The target is ribosome-binding factor A from Anaerofustis.

Target sequence: MGYRIERVNELIKNELSLLIELELNDPRLKEAIISVVRVKATPDLKYAKVYVSVMGENNKKEEIIGVLDKAKGFLRKSIAKVLNTRNTPELIFELDNSLDYAMHIDEVLAGLDIKDDEYDR

Starting binder sequence: SPEKERLIRRYKRIQRRAIRETREAGDPRREEAGRRAYRKFVRLAGKEPDLEKIRELFRKALQVILN

The two are predicted to dock like this:
């Protein structure tokens, strides 16, 4: 019995967030805020869909996805170092325009005891 | 725009606090990622006239270190 899939998704999400910000040097990535919103690995760990939000100037979202796609081999290899599984999934990057993550951020802000609307007088 | 400037100042404070917490937790990779996302937020939010887009920029920048 290996990992629970939810734990694998979390590990990939956390590590990808850091790798994209710290280890990819393509200048197009410096012009946008790129966040990993969700990861959905298949139970057999063959594939992981990585949903990415891209916020920056102009409409460069597809170009940024292309940069991530070209880096997926490096990213997969780096993820393998943190996963304790026999196989590391192949990464499939997709744009995410969902607002679901906004609720998670609100929960974190509540934990920091900061609510912009309530405290900005 | 005074409203925009006030919002950006508040978001900068929140991000700096979150980054400080990663430093205090001994997480230098997350701290550095947070600082890079912070600089991107300042640059992009300064150019953005829409307050709701500034809020979204902030949420995405904070997400980098809160995963």
């Amino acid at each position: 019995m290996g990992y629970r899939i939810e734990r694998v998704n979390e590990l990939i999400k956390n590590e990808l967030s850091l790798l994209i910000e710290l280890e990819l040097n393509d200048p197009r990535l410096k012009e946008a805020i790129i966040s990993v919103v969700r990861v959905k690995a298949t139970p057999d760990l063959k594939y992981a869909k990585v949903y990415v939000s891209v916020m920056g100037e102009n409409n460069k979202k597809e170009e940024i996805i292309g940069v991530l796609d070209k880096a997926k081999g490096f990213l997969r290899k780096s993820i393998a170092k943190v996963l304790n599984t026999r196989n590391t999934p192949e990464l499939i990057f997709e744009l995410d325009n969902s607002l679901d993550y906004a609720m998670h951020i609100d929960e974190v802000l509540a934990g920091l005891d900061i609510k912009d609307d309530e405290y900005d007088r | 725009s005074p409203e925009k400037e006030r919002l950006i100042r508040r978001y900068k404070r929140i991000q700096r606090r979150a980054i400080r917490e990663t430093r205090e937790a001994g997480d230098p990779r997350r701290e550095e990622a947070g600082r890079r996302a912070y600089r991107k937020f300042v640059r992009l939010a300064g150019k953005e006239p829409d307050l709701e887009k500034i809020r979204e920029l902030f949420r995405k920048a904070l997400q980098v270190i809160l995963n």

All structures here are computed, and every effect on binding is a prediction that no experiment has checked.

## Positions 14, 29 and 30

With tyrosine in place of the binder's Ile14, valine in place of Arg29 and tryptophan in place of Arg30, predicted binding is greatly reduced. In the parent, Arg29 forms a salt bridge with target Glu15, both arginines lie against target Leu18, and Ile14 grazes target Leu109 and Ile114. The mutant cannot be placed reliably, so lost charge pairing and added aromatic bulk both remain possible causes.

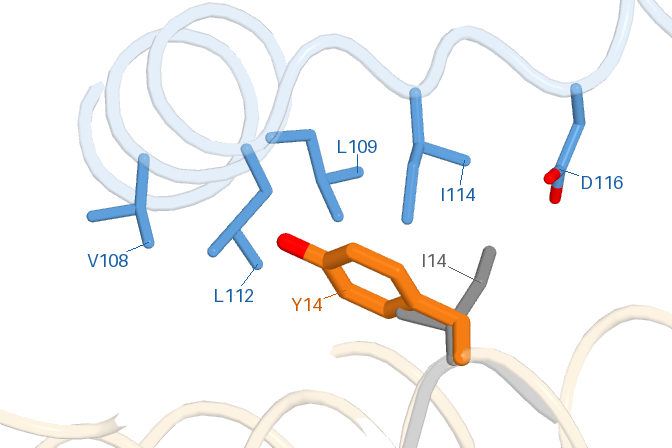
Tyrosine in place of Ile14, overlaid on the parent's pose near target Leu109 and Ile114, with the old side chain gray, the new one orange and target residues blue. Each close-up shows one of several predicted models, with close polar atoms joined by dashes; the description keeps to bonds found in a majority of the models.

## Positions 40, 44 and 56

Arginine in place of Lys40, methionine in place of Leu44 and aspartate in place of Glu56 are together predicted to be very damaging. Lys40, on the binder's second helix, pairs with target Glu21 and hydrogen-bonds to the backbone of target Leu29 and Ala32. Arginine keeps the salt bridge but loses those hydrogen bonds, suggesting that charge alone is insufficient. Met44 still meets target Ile33 and Asp56 still meets target Met55, though either could share the cost.

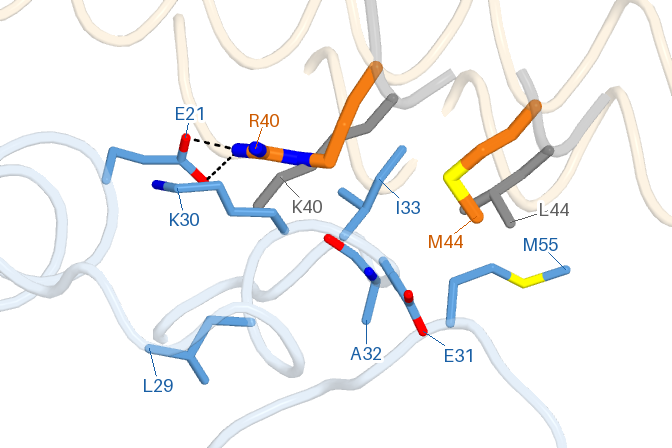
Arginine in place of Lys40 and methionine in place of Leu44, with target Glu21, Leu29, Ala32 and Ile33.

## Positions 10 and 17

A mutant with leucine in place of Arg10 and methionine in place of Arg17 underperforms in silico. On the binder's first helix, Leu10 loses the arginine's contact with target Tyr119, while Met17 preserves packing against target Ile114. Shorter reach may matter, as may removing positive charge near an acidic stretch of the target.

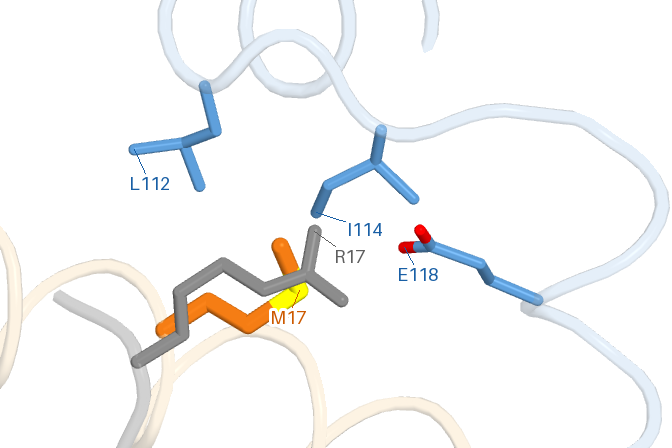
Methionine in place of Arg17, near target Leu112, Ile114 and Glu118.

## Position 40

Tryptophan in place of Lys40 is predicted to impair binding severely. No dependable pose emerges. Lysine offers a slim chain that lies along target Lys30 and Ile33, ending in an ammonium group that serves both target Glu21 and nearby backbone carbonyls. A bulky, neutral indole is unlikely to reproduce that arrangement.

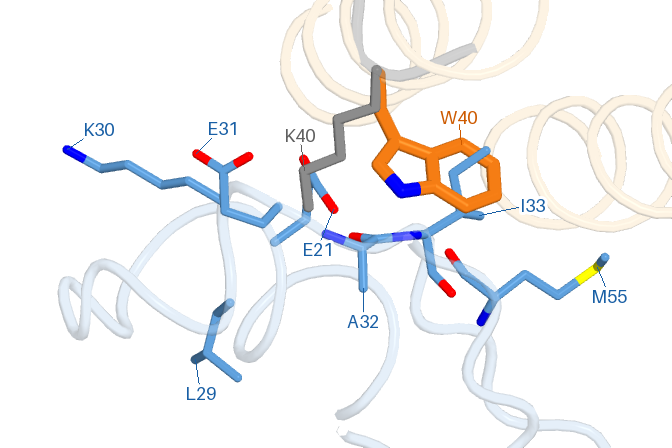
Tryptophan in place of Lys40, overlaid on the parent's pose beside target Glu21, Lys30 and Ile33.

## Position 62

Aspartate in place of Leu62, on the binder's third helix, is predicted to be advantageous. The leucine only brushes target Leu109, and the aspartate has no lasting partner. Elsewhere, binder Val64 gains contact with target Ser35, and binder Asn67 hydrogen-bonds to the backbone of target Asn14. Any benefit therefore seems indirect. This mutant becomes the parent.

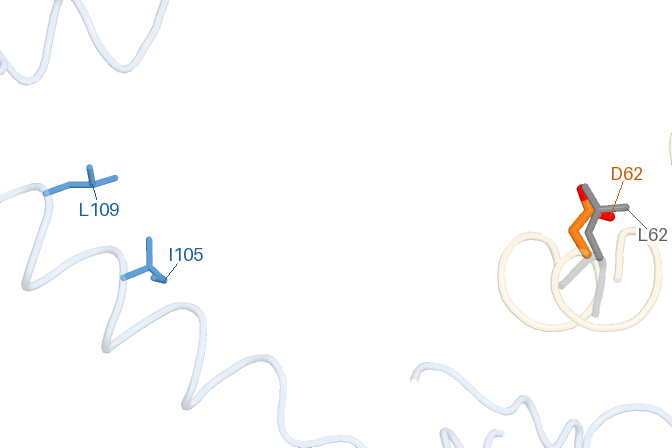
Aspartate in place of Leu62, near target Ile105 and Leu109.

## Positions 56, 60 and 62

With glycine in place of Glu56, asparagine in place of Lys60 and leucine in place of Asp62, predicted binding is improved. Lys60 rested against target Ser53 and Met55. In a shifted pose, Asn60 hydrogen-bonds to the backbone of target Ile33 and Ser53 and to the Ser53 side chain. A short amide that both donates and accepts hydrogen bonds plausibly suits these strands.

Gly56 gives up most contact with target Met55, while the restored Leu62 packs against target Leu109, so the aspartate is dispensable in this setting. The individual contributions are unresolved, and all three substitutions pass into the new parent.

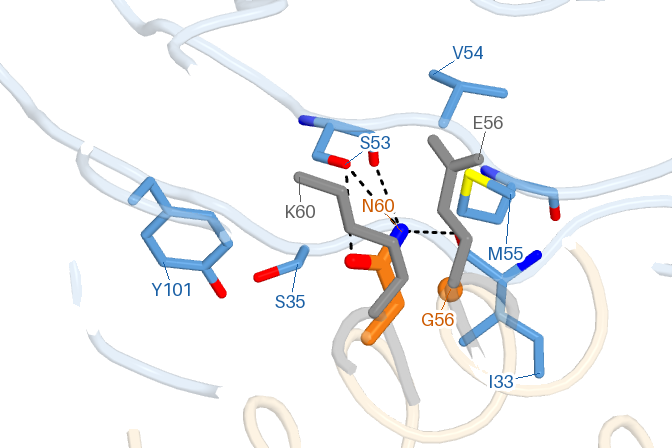
Asparagine in place of Lys60 and glycine in place of Glu56, with the old binder overlaid on the new pose near target Ile33, Ser53 and Met55.

## Positions 40, 43 and 61

Aspartate in place of Lys40, glutamate in place of Arg43 and methionine in place of Ala61 are predicted to be highly damaging. The modeled complex is too uncertain to read. In the parent, Lys40 and Arg43 pair with target Glu21 and Glu31 respectively, so reversing their charges probably brings repulsion. Methionine may also crowd target Ile33, against which the small alanine fits.

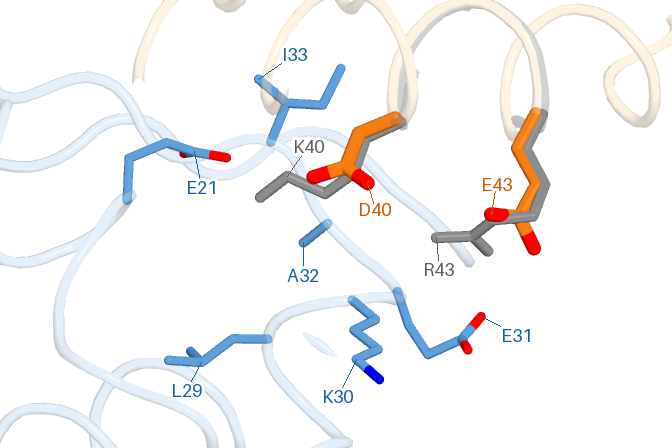
Aspartate in place of Lys40 and glutamate in place of Arg43, overlaid on the parent's pose near target Glu21 and Glu31.

## Position 53

Predicted binding falls sharply with glutamate in place of Lys53. The binder's lysine hydrogen-bonds to Asn58 in a target loop, and the mutant finds no convincing pose. Glutamate cannot act as a donor and may be repelled by the neighboring target Glu57, although the size of the effect is surprising for so modest a contact.

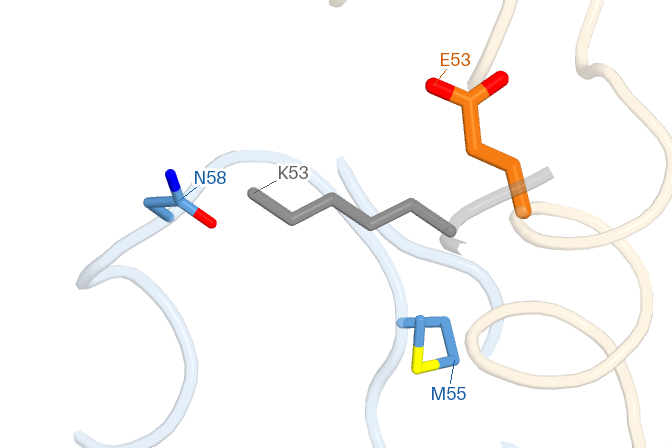
Glutamate in place of Lys53, overlaid on the parent's pose near target Met55 and Asn58.

## Positions 8, 22 and 32

Valine in place of Ile8, isoleucine in place of Thr22 and lysine in place of Glu32 are predicted to be tolerated, with no clear gain. Binder positions 8 and 22 make no persistent target contact before or after. Lys32 leans on target Leu22 as the glutamate does, suggesting that this contact uses the side chain's methylene groups whatever its charge. The parent is retained.

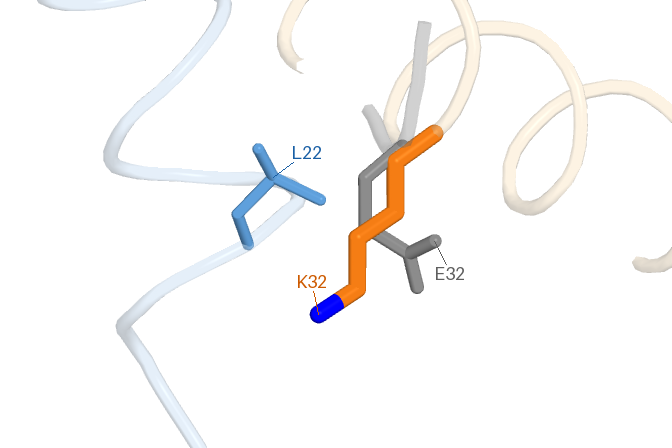
Lysine in place of Glu32, beside target Leu22.

## Positions 29 and 33

Combining methionine in place of Arg29 with glycine in place of Ala33 is predicted to impair binding. Methionine retains packing against target Leu18 and Leu22 but cannot form the salt bridge to target Glu15. Glycine removes the methyl group that rests on target Glu21 and Leu22, and may also loosen the binder's helix. Either loss could account for the result.

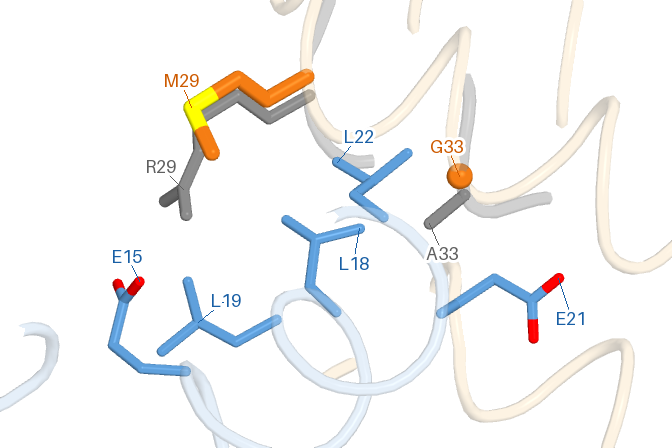
Methionine in place of Arg29 and glycine in place of Ala33, with target Glu15, Leu18, Glu21 and Leu22.

## Positions 13, 32 and 41

The mutant carrying glutamine in place of Arg13, aspartate in place of Glu32 and tyrosine in place of Phe41 underperforms badly in silico. Gln13 loses the salt bridge to target Asp120, while Asp32 stays against target Leu22. Tyr41 engages target Ile33 and Met103, where phenylalanine only skimmed Ile33. The pose moves, however, separating binder Arg10 from target Asp113 and binder Phe58 from target Leu109. The local gain may thus come at the expense of the wider fit.

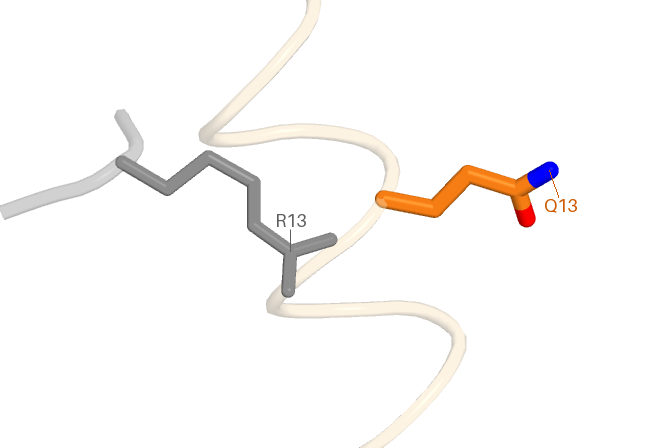
Glutamine in place of Arg13, with the old binder overlaid on the new pose and no target residue near enough to draw.

## Positions 29, 57 and 67

Predicted binding is reduced by tryptophan in place of Arg29, tyrosine in place of Leu57 and threonine in place of Asn67. Trp29 spreads over target Leu18, Leu19, Leu22 and Glu23 but forfeits the salt bridge to target Glu15. Tyr57 keeps the leucine's partners, target Ile33 and Met55. At the binder's C-terminus, Thr67 touches target Asn14 but loses the hydrogen bond to target Ser17. Broader packing apparently fails to repay the polar losses.

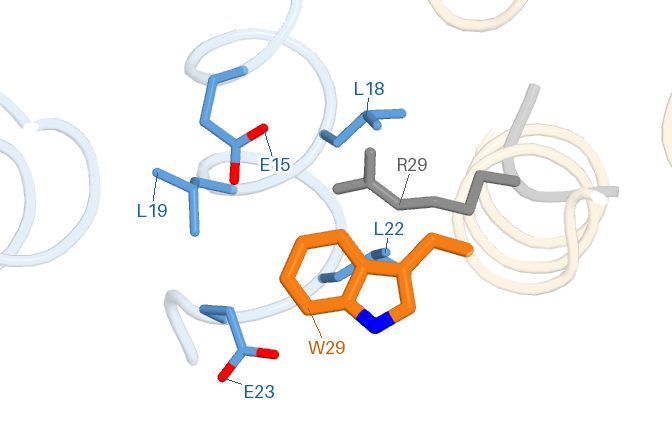
Tryptophan in place of Arg29, among target Glu15, Leu18, Leu19, Leu22 and Glu23.

## Positions 44, 60 and 63

Isoleucine in place of Leu44, tryptophan in place of Asn60 and serine in place of Gln63 are predicted to impair binding greatly. Trp60 hydrogen-bonds to the backbone of target Ile34 but abandons the asparagine's bonds to target Ile33 and Ser53. Ile44 no longer reaches target Glu31 and Ala32, and the shorter Ser63 loses target Ser35 and Ile105. All three alter the fit around the target's strands, so the penalty may be shared.

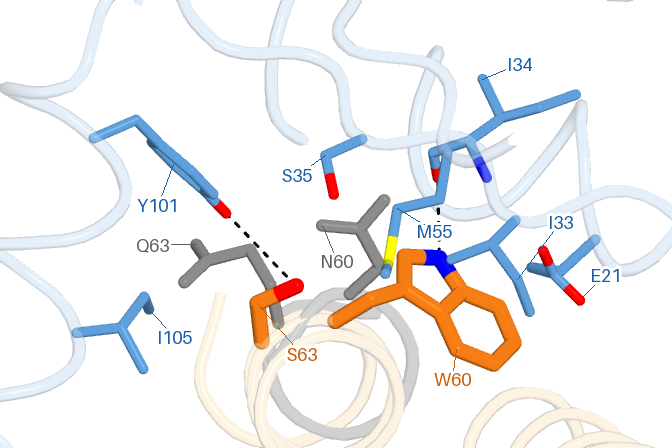
Tryptophan in place of Asn60 and serine in place of Gln63, near target Ile33, Ile34, Ser35 and Ile105.

## Position 57

On its own, tyrosine in place of Leu57 leaves predicted binding essentially unchanged. The ring covers target Ile33 and Met55 as leucine does, and extends to target Gly56. This tolerance suggests that the earlier penalty with Tyr57 arises from the accompanying Trp29 or Thr67. The parent keeps leucine.

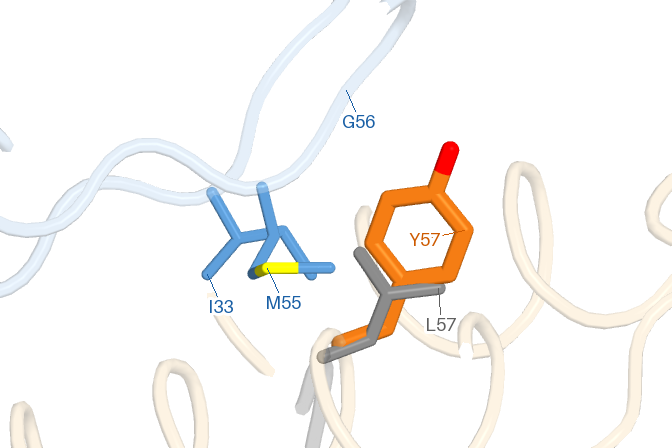
Tyrosine in place of Leu57, against target Ile33, Met55 and Gly56.

## Positions 15 and 36

With alanine in place of Gln15 and asparagine in place of Arg36, the mutant outperforms the parent in silico. Binder position 15 has no steady partner in either form, though alanine generally favors helices. Asn36 keeps the hydrogen bond to the backbone of target Glu21 but sheds the arginine's other contacts with Glu21 and Leu22. Elsewhere, binder Tyr11 meets target Leu109 and binder Lys53 bonds to the backbone of target Gly56, while some polar contacts lapse. These exchanges do not clearly explain the gain. Both substitutions are carried forward.

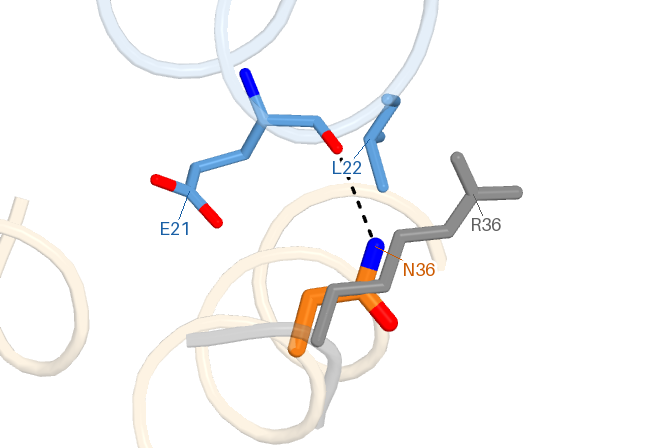
Asparagine in place of Arg36, beside target Glu21 and Leu22.

## Positions 30 and 41

Glutamate in place of Arg30, together with glutamate in place of Phe41, is predicted to be severely damaging. No trustworthy pose is obtained, although Arg30 only grazes target Asn14 and Leu18, and Phe41 only grazes target Ile33. Such light contacts explain little. Added negative charge facing an acidic target, or poorer packing within the binder, may be responsible.

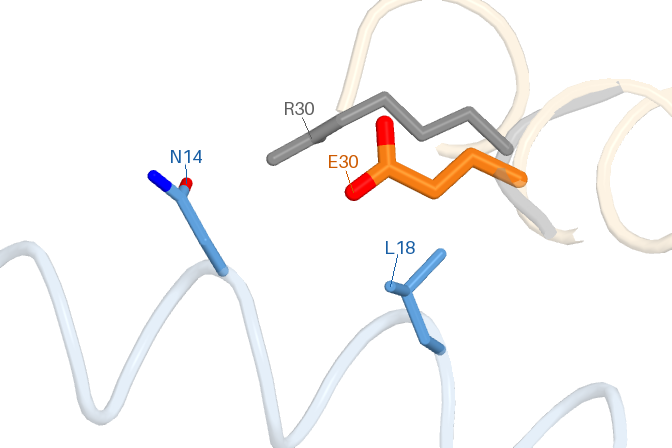
Glutamate in place of Arg30, overlaid on the parent's pose near target Asn14 and Leu18.

## Positions 17, 40 and 44

With tyrosine in place of Arg17 and glutamate in place of both Lys40 and Leu44, predicted binding is much reduced. The binder's placement becomes uncertain. Glu40 would face target Glu21, and Glu44 would put a charge where leucine lies against target Glu31, Ala32 and Ile33. Both look unfavorable, and they obscure any effect of replacing Arg17, which rests on target Tyr119.

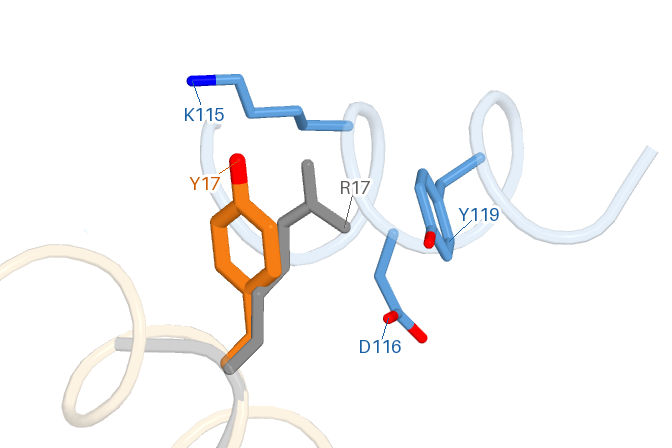
Tyrosine in place of Arg17, overlaid on the parent's pose near target Lys115, Asp116 and Tyr119.

## Position 63

Histidine in place of Gln63 is predicted to be tolerated. It preserves packing against target Tyr101 and Ile105 and turns the contact with target Ser35 into a hydrogen bond, without evident benefit. A polar side chain of similar reach seems sufficient, and glutamine is retained.

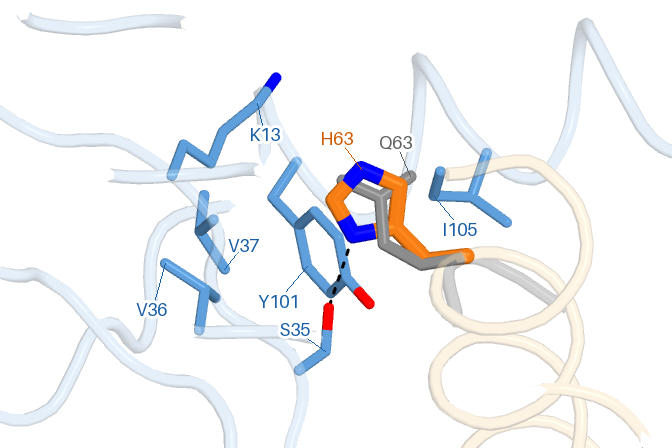
Histidine in place of Gln63, near target Ser35, Tyr101 and Ile105.

## What the target favors

The best design has alanine in place of Gln15, asparagine in place of both Arg36 and Lys60, and glycine in place of Glu56. It far outperforms the starting binder in silico, and its interface is modeled with confidence.

Final binder sequence: SPEKERLIRRYKRIARRAIRETREAGDPRREEAGRNAYRKFVRLAGKEPDLEKIRGLFRNALQVILN

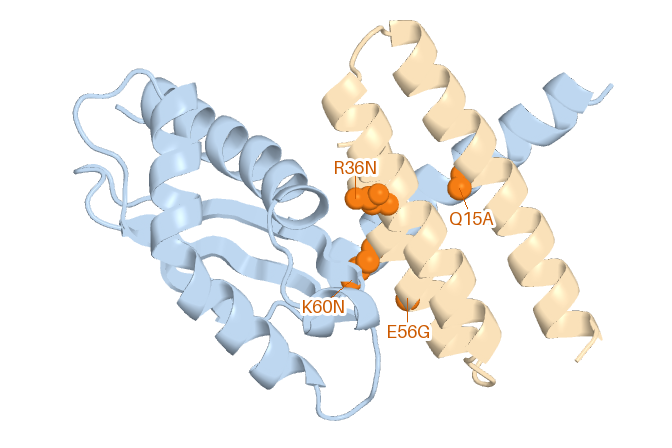
The final complex, with the target pale blue, the binder pale orange and side chains that differ from the start as orange spheres.

The predictions most clearly favor lysine at binder positions 40 and 53, where single substitutions are very costly. Lys40 joins target Glu21 to nearby backbone, and Lys53 donates hydrogen bonds to the target loop at Gly56 and Asn58. Evidence from combined substitutions supports Arg29 opposite target Glu15, Arg43 opposite target Glu31, and arginines on the first helix facing target Asp113 and Asp116. It also favors a compact amide at binder position 60, bonded to target Ile33 and Ser53.

Nonpolar packing completes the modeled interface. Binder Leu44, Leu57 and Ala61 gather around target Ile33, binder Ala33 fits against target Leu22, and binder Ile14, Phe58 and Leu62 cover target Leu109. There is room for tyrosine at binder position 57, histidine at 63 and lysine at 32. The predictions argue against acidic replacements for the binder's basic anchors, bulky rings at positions 40 and 60, and trading a salt bridge or backbone hydrogen bonds for more hydrophobic surface.